An exposed strand edge lying beside a helix poses a mixed chemical problem: a binder has to satisfy backbone hydrogen-bonding groups, cover an alanine-rich surface and accommodate the charges around it. Here that site belongs to 6-carboxy-5,6,7,8-tetrahydropterin synthase from Actinomycetes. All structures and effects on binding described here are computed predictions, with no laboratory measurement behind them.

Target sequence: MMIEIGGGPFVFSAAHAGLHEGEFEPLHGHTFSVTARLIGGLDEAGMVVDFHLVKDALAAVIAPLRRRTLMPTRPLGGSCWREDDQIFIECGLKRYSLPVQDVVLLPVVNTTTEAIAAYLLQQFLTRIDDDLRIERVELTLSEAPDTAATAAADVPSAEHSVAATSSCETGPRR

Starting minibinder, 63 residues: SRRYTIVRKEVSLEDSDDPDTYILTIKAIYSNGSSVSLTTKVPKGITEEEIERRAEAFLEVFQ

Computed backbone of the complex, before any changes:
């Protein structure tokens, strides 16, 4: 069984500058579209997960990025640091100084569609309960019709997970 | 910080609906059998070095 949530309210506009060969490209914006797919078994109500729980979780991971400038904390070949109320990011011939409240620092080396998708998936997984019999979660991030990336997480079958739960501290990624 | 370690990394290229691209999949498998993966279109001329670079960047998010 599968639940798919996306489109409509699950878009966000953000600015970023990609790194290519040690240089920032010009700072620019996209309207990103996010789609989440959850595949798994059914609960007693015949549902993989509570639809409202999934919608709230997806909205919660998107909201911090909305109308912000996305920057990498570890720009490859560059530096990122904070002084007072400004974030400074530099690499090659470019240096940005932006108000802290206007920036979201992503724990990535480059704000590519792929890296942002992986980050959003990681955040989404922390907001969904692993007791919901979810076998696979997919998150697709699109910045344009032909520019998209899908990050996914797979959980072993229920019989495999029974053996694994005896020594686990928590679910794999929440 | 997660309690499982990556025990295997897999990379695959598959034909796409565009003759000039592959579908690249990068997958990391954890010791408990769970996994994370990334799927995207890439030009057929992509180098092994660039694939390795993308794989490292993806996995850093999940470490």
């Amino acid at each position: 069984m599968m639940i798919e949530i996306g489109g409509g309210p699950f878009v966000f506009s953000a600015a970023h500058a990609g790194l290519h060969e040690g240089e920032f490209e010009p700072l620019h914006g996209h309207t990103f579209s996010v789609t989440a797919r959850l595949i798994g078994g059914l609960d007693e109500a015949g549902m993989v997960v509570d639809f409202h729980l999934v919608k709230d979780a997806l909205a919660a991971v998107i909201a911090p990025l909305r109308r912000r400038t996305l920057m990498p904390t570890r720009p490859l070949g560059g530096s990122c640091w904070r002084e007072d109320d400004q974030i400074f990011i530099e690499c090659g011939l470019k240096r940005y100084s932006l108000p802290v409240q206007d920036v979201v620092l992503l724990p990535v080396v480059n704000t590519t569609t792929e890296a942002i998708a992986a980050y959003l998936l990681q955040q989404f997984l922390t907001r969904i309960d692993d007791d919901l019999r979810i076998e696979r979660v997919e998150l697709t991030l699109s910045e344009a019709p032909d520019t998209a990336a899908t990050a996914a997480a797979d959980v072993p079958s229920a019989e495999h997970s029974v053996a694994a739960t005896s020594s686990c501290e928590t679910g794999p990624r929440r | 910080s997660r309690r499982y370690t990556i025990v295997r990394k897999e990379v695959s290229l598959e034909d796409s609906d565009d003759p000039d691209t592959y579908i690249l999949t990068i997958k990391a498998i954890y010791s408990n059998g769970s996994s994370v993966s990334l799927t995207t279109k890439v030009p057929k001329g992509i180098t092994e070095e660039e694939i390795e670079r993308r794989a490292e960047a993806f996995l850093e998010v999940f470490q």

The binder's third strand pairs with the target, its S35, S37 and T39 making backbone hydrogen bonds to target D154, A152 and T150. On the binder's helix, F58, V61 and F62 gather around target A118, while R54 and E60 form salt bridges with target E114 and R74. Each round changes the baseline, meaning the best binder so far, and is compared with it.

With E60T in place in round 1, predicted binding is about the same as for the baseline. Threonine gives up the salt bridge and only grazes target R74 and the loop from P107 to V109, which suggests that this charge pair contributes little.

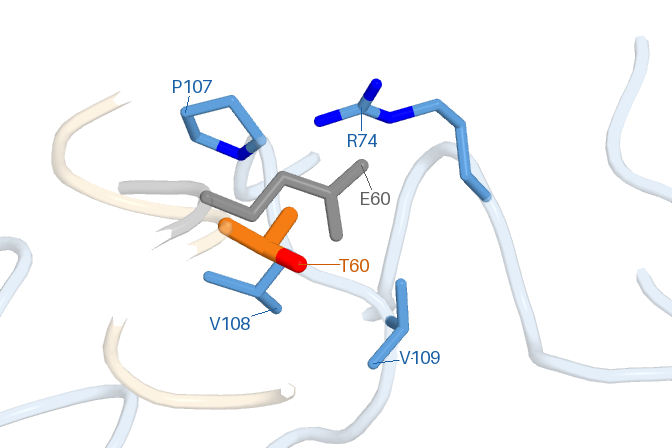
E60T near target R74, P107, V108 and V109, with the old side chain gray, the new one orange and target residues blue. These views use one predicted model apiece and draw its polar contacts as dashes; the discussion ignores those that don't recur across predictions.

Round 2 tests R54V with V61N, and predicted affinity is sharply down. The binder's helix loses both the arginine that pairs with target E114 and the valine resting on target A118, and no reliable bound arrangement emerges. Either loss could be responsible.

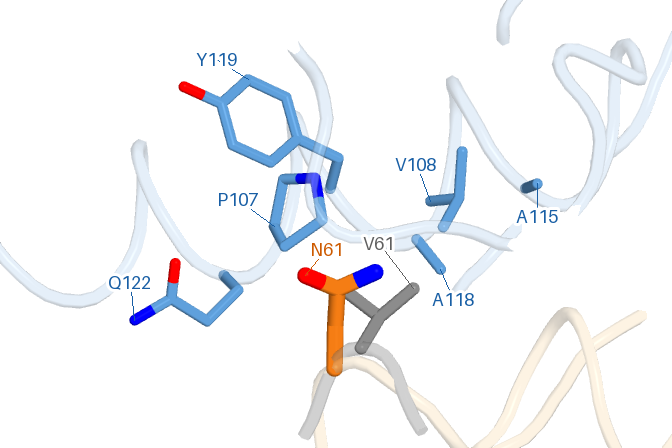
V61N among target A115, A118, Y119 and Q122.

If we introduce S34V and F62H in round 3, we see much looser predicted binding. In the baseline, S34 skims target D154 to P156, while F62, just past the binder's helix, covers target A118, L121 and Q122. The more polar histidine may suit that patch poorly, but the variant's placement is uncertain and the changes cannot be separated.

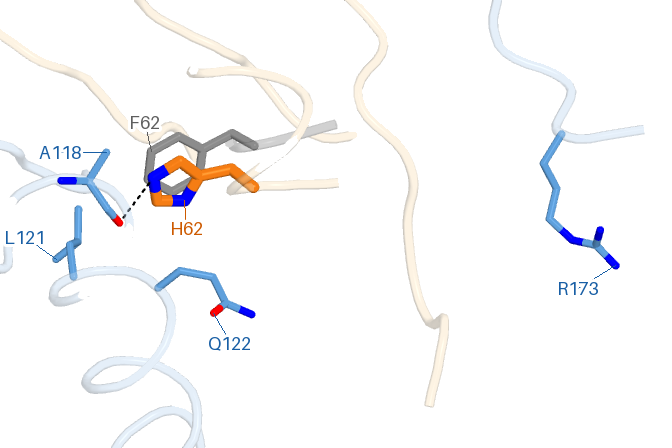
F62H beside target A118, L121 and Q122.

It would seem that Y30F, in round 4, leaves predicted affinity where it was. Neither ring on the binder's second strand keeps steady contact with the target. The binder shifts, bringing S34 against target P156, V61 against target Q122 and S35 into a further hydrogen bond with target D154, without net benefit.

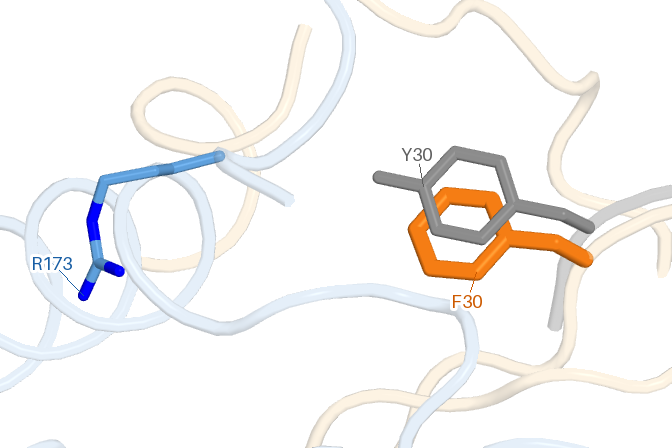
Y30F shown with target R173.

Against the target, V61K makes for a much worse predicted binder in round 5. A compact nonpolar side chain on target A118 becomes long and charged, and the binder can no longer be placed reliably. The likely cost is burying lysine against a nonpolar helix face.

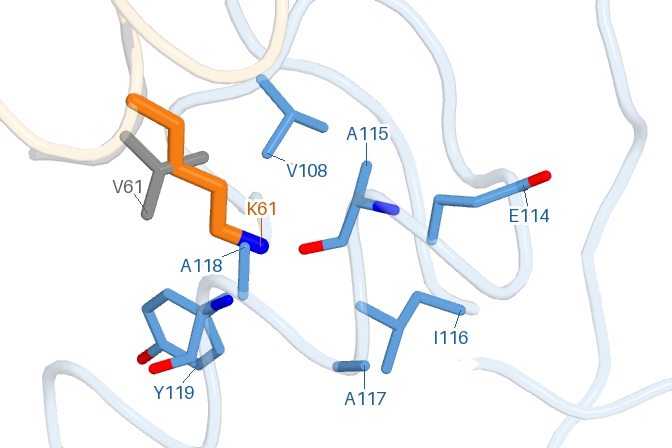
V61K laid onto the earlier design's pose, near target A115, A118 and Y119.

With R2H in place in round 6, modelled binding matches the baseline. Neither residue, in the binder's N-terminal loop, holds a lasting contact with the target, so there appears to be little to lose or gain.

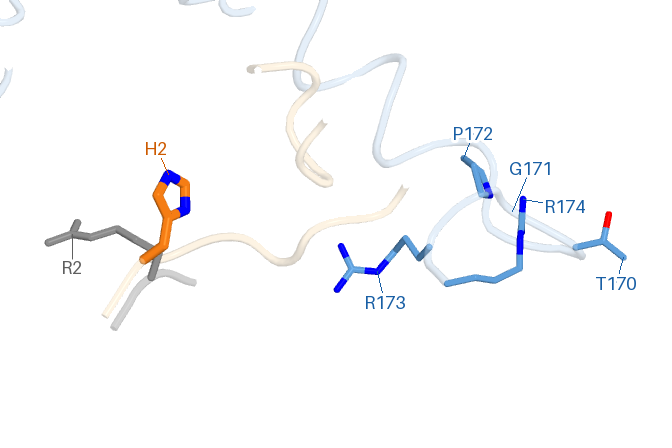
R2H with the target's tail, T170 to R174.

For round 7's E60R, the affinity prediction is flat. The salt bridge to target R74 gives way to neighbouring positive charges, while binder L38 and V61 gain contact with target A151 and Q122. These gains may offset repulsion, though E60T also suggests that this charge matters little.

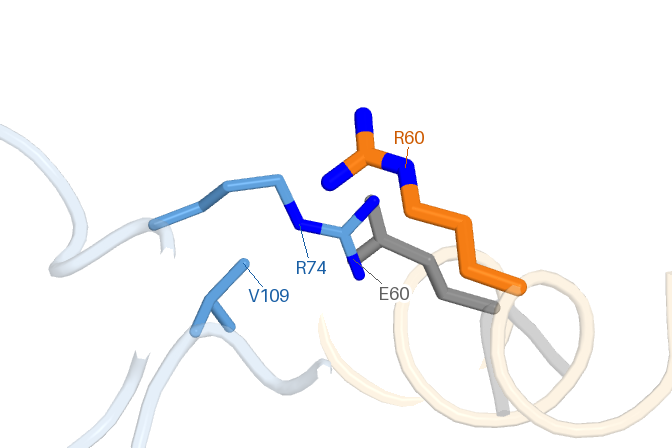
E60R beside target R74 and V109.

If we introduce S37I and F62H in round 8, expected binding is much looser. S37 normally pairs with target A152 through its backbone, and F62 lies on the target helix, but the variant finds no dependable position. A second setback involving histidine casts suspicion on it without clearing S37I.

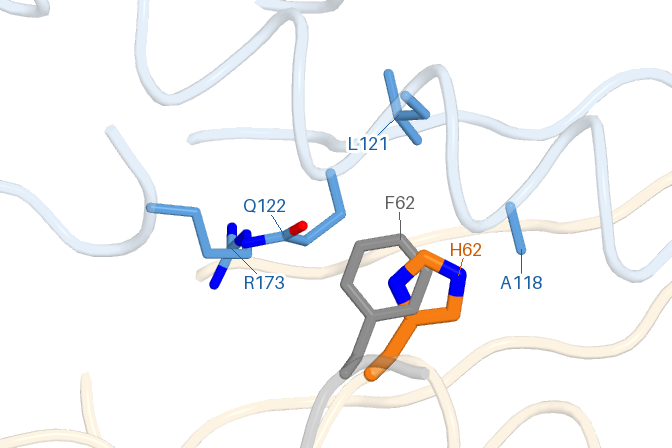
F62H laid onto the earlier design's pose, beside target A118, L121 and Q122.

In round 9, N32Y would seem to leave computed affinity far lower. The binder's loop asparagine only brushes target P156, whereas tyrosine rests against target P172. That added contact does not explain the loss.

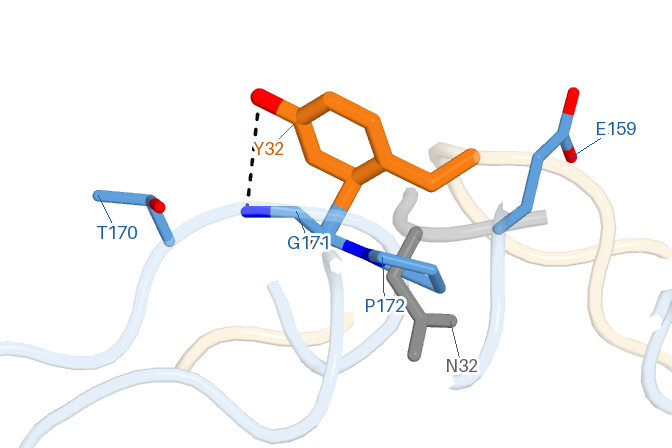
N32Y with target E159, T170, G171 and P172.

Round 10's S34Y and F62I make for an essentially unchanged binder in the prediction. Tyrosine lies against target D154 and V155, while isoleucine keeps target Q122 but lets go of A118 and L121. The binder shifts, with L38 reaching target A151 and V61 reaching target Y119. A nonpolar replacement at 62 may be tolerable, or the new contacts may compensate for it.

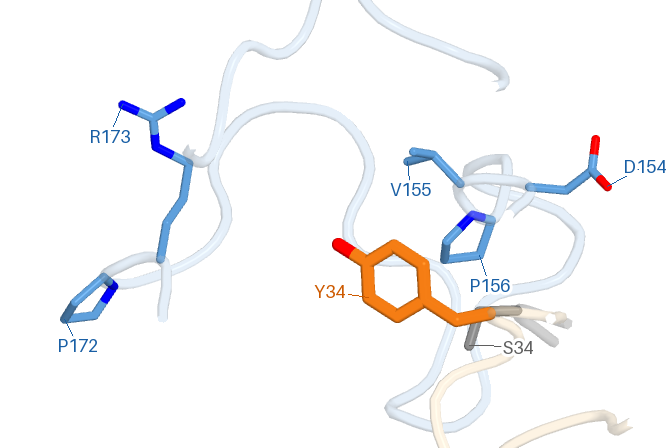
S34Y beside target D154, V155 and P156.

With T39S and F62S in place in round 11, predicted binding is far weaker than for the baseline, and the bound arrangement is uncertain. Serine could in principle keep T39's backbone bond to target T150, but cannot cover target A118 and L121 as phenylalanine does. F62S is thus the likelier cause, though it is not isolated.

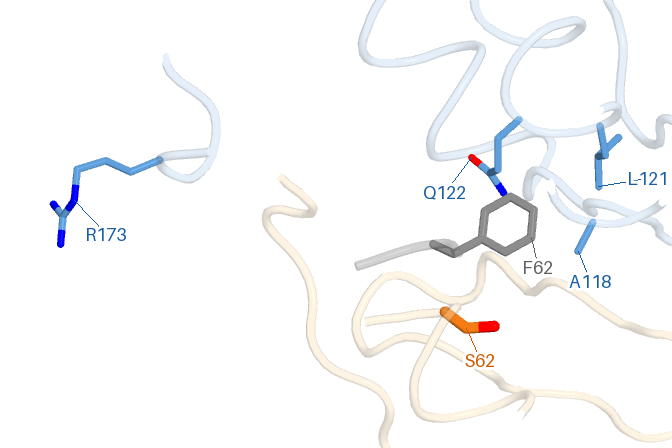
F62S facing target A118, L121 and Q122.

Round 12 combines S37L with T40I, and predicted affinity is down. Leucine keeps the backbone bond to target A152 and also leans on that residue. Isoleucine stays against target E114 and A149 but lacks threonine's hydrogen bond to the target's A148 backbone. Elsewhere, binder S35 gains a hydrogen bond to target D154 and F58 meets target A151, while V36 leaves target A153. The starting design remains the baseline.

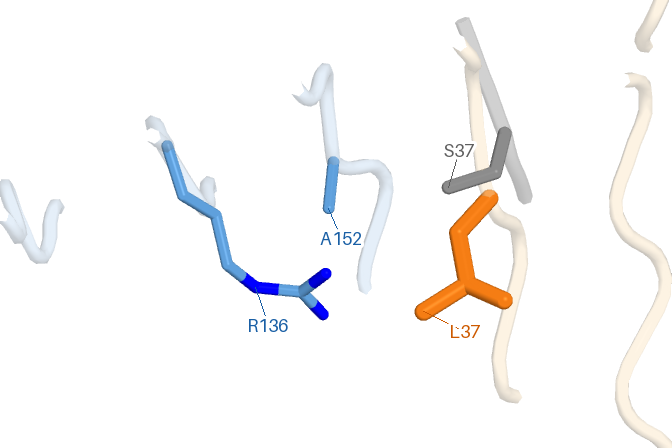
S37L near target R136 and A152.

If we introduce T40I alone in round 13, we see much tighter predicted binding, and the change is carried forward. This strand position still touches target E114 and A149, so a larger nonpolar group seems worth more than the bond to target A148. The binder shifts, gaining the same S35 and F58 contacts as in round 12, while F62 leaves target Q122. The comparison identifies S37L as that round's liability, perhaps because leucine crowds the paired strands.

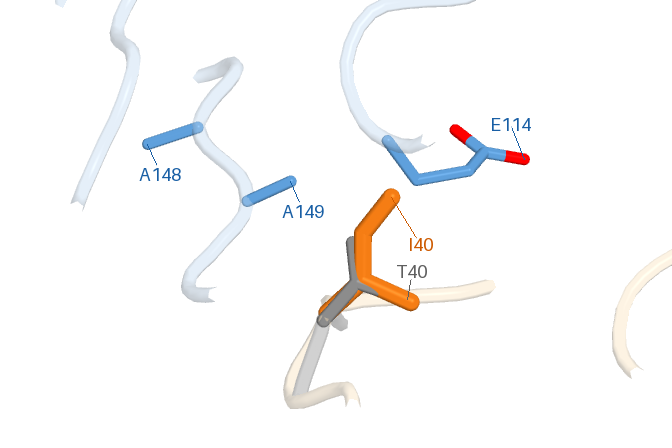
T40I beside target E114, A148 and A149.

It would seem that S35L and F62S, in round 14, leave predicted affinity far below the new baseline. Leucine cannot make serine's side-chain hydrogen bond to target D154, and the ring covering target A118 and L121 is gone. No trustworthy placement results, as with the earlier pair containing F62S.

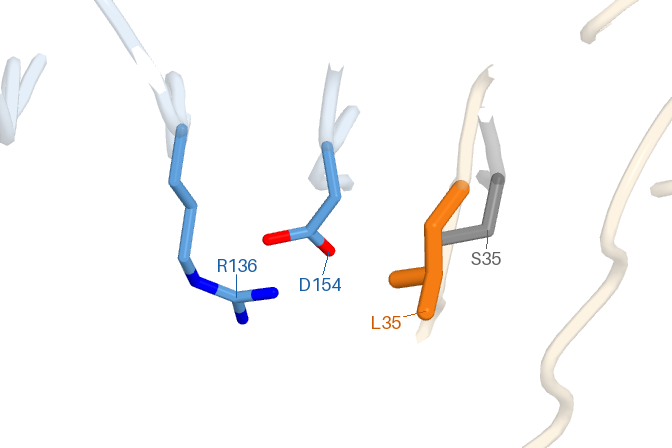
S35L laid onto the earlier design's pose, near target R136 and D154.

Against the target, V36E and E60K make for a much worse modelled binder in round 15. Glutamate still sits on target A153, lysine hardly reaches target R74, and a shift takes F58 off target A151. Since position 60 tolerates threonine and arginine in earlier rounds, a charge against the target's alanine is the more plausible problem.

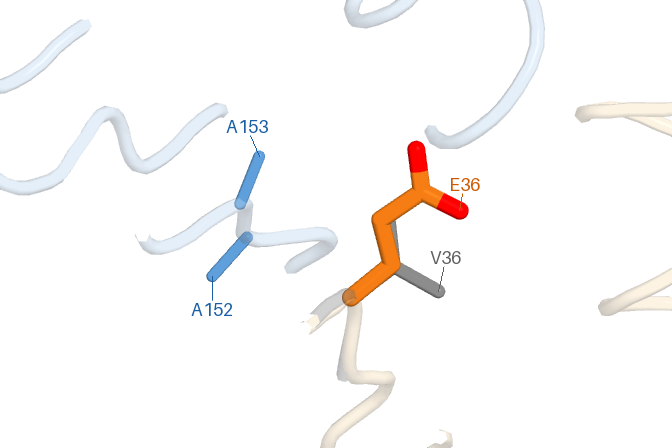
V36E over target A152 and A153.

With S34P and L38I in place in round 16, expected binding is far weaker than for the baseline. Proline loosens serine's contact with target P156. Isoleucine keeps leucine's contact with target E114 and adds target A151, which F58 loses as the binder moves. Proline may distort the strand, or the branched isoleucine may displace F58.

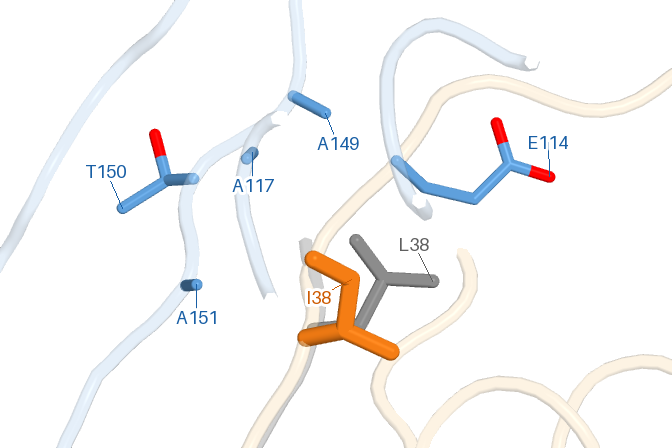
L38I among target E114, A117, A149 and A151.

Round 17 pairs I26L with the reversion I40T, and the affinity prediction drops steeply. Binder position 26, on the second strand, has no steady target contact either way. Threonine still touches target E114 and A149, but S35 loses its extra bond to target D154 and F58 leaves target A118 and A151. New contacts from L38 to target A151 and F62 to target Q122 apparently fall short. This fits a preference for I40, although I26L may contribute.

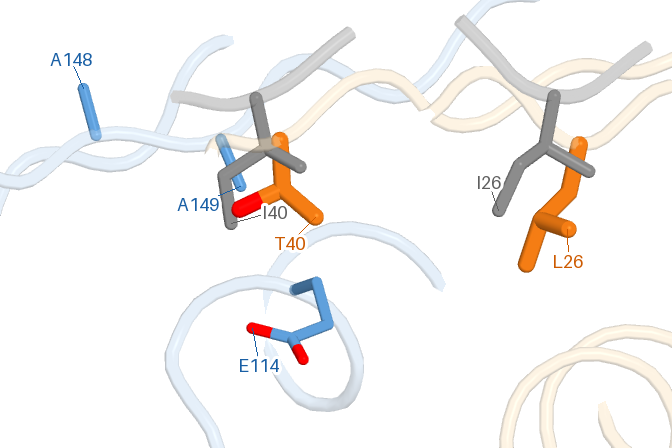
I40T and I26L, shown with target E114, A148 and A149.

If we introduce E56L and A57V in round 18, predicted binding is tighter, and both helix changes join the baseline. Valine settles against target V109 and N110, where alanine only grazes V109, and leucine lightly touches target L76, where glutamate has no steady contact. As the binder shifts, E60 meets target V109 and I40 leaves target E114. Fuller nonpolar coverage of the target loop probably helps, but neither change is tested alone.

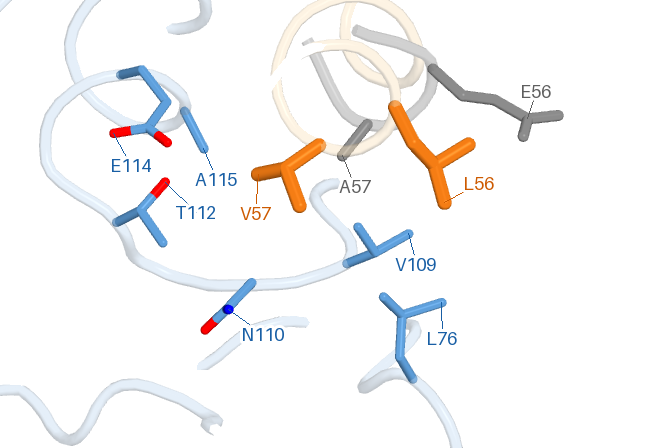
A57V and E56L near target L76, V109 and N110.

In round 19, I40K would seem to leave computed affinity far lower. Lysine retains target A149 and reaches target E114 to form a salt bridge, yet the binder moves, pulling F58 from target A151 and V61 from target Y119. A charge pair appears to be a poor substitute for isoleucine's compact nonpolar fit.

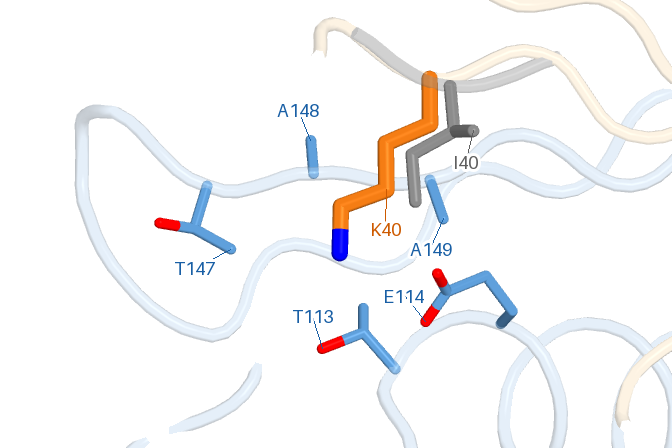
I40K beside target E114, A148 and A149.

The best design overall comes from round 18. It carries T40I, E56L and A57V, and is predicted to bind far better than the start, with a confidently modelled interface.

Final sequence: SRRYTIVRKEVSLEDSDDPDTYILTIKAIYSNGSSVSLTIKVPKGITEEEIERRALVFLEVFQ

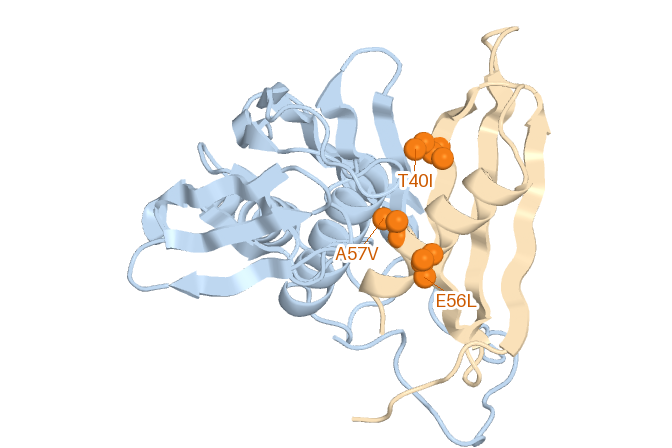
The whole final complex, with the target pale blue, the binder pale orange and side chains that differ from the start as orange spheres.

The predictions favor a binder that pairs with the target's strand edge and lays nonpolar side chains over the neighbouring helix. Binder S35, S37 and T39 hold the backbone pairing with target D154, A152 and T150. The clearest preference is for isoleucine at binder position 40, against target A149, ahead of both threonine and lysine. Binder F58, V61 and F62 cover the surface around target A118, where a compact hydrophobic residue at 61 and probably a bulky one at 62 are favored. L56 and V57 together extend that coverage toward target L76, V109 and N110.

Charge pairing is a less dependable guide. Binder E60's bridge to target R74 appears dispensable, while R54's bridge to target E114 is retained but never tested alone. The predictions argue against lysine at binder position 40 or 61, leucine at 37 and tyrosine at 32. On the weaker evidence of paired changes, they also discourage histidine or serine at 62, glutamate at 36, and proline at 34 combined with isoleucine at 38.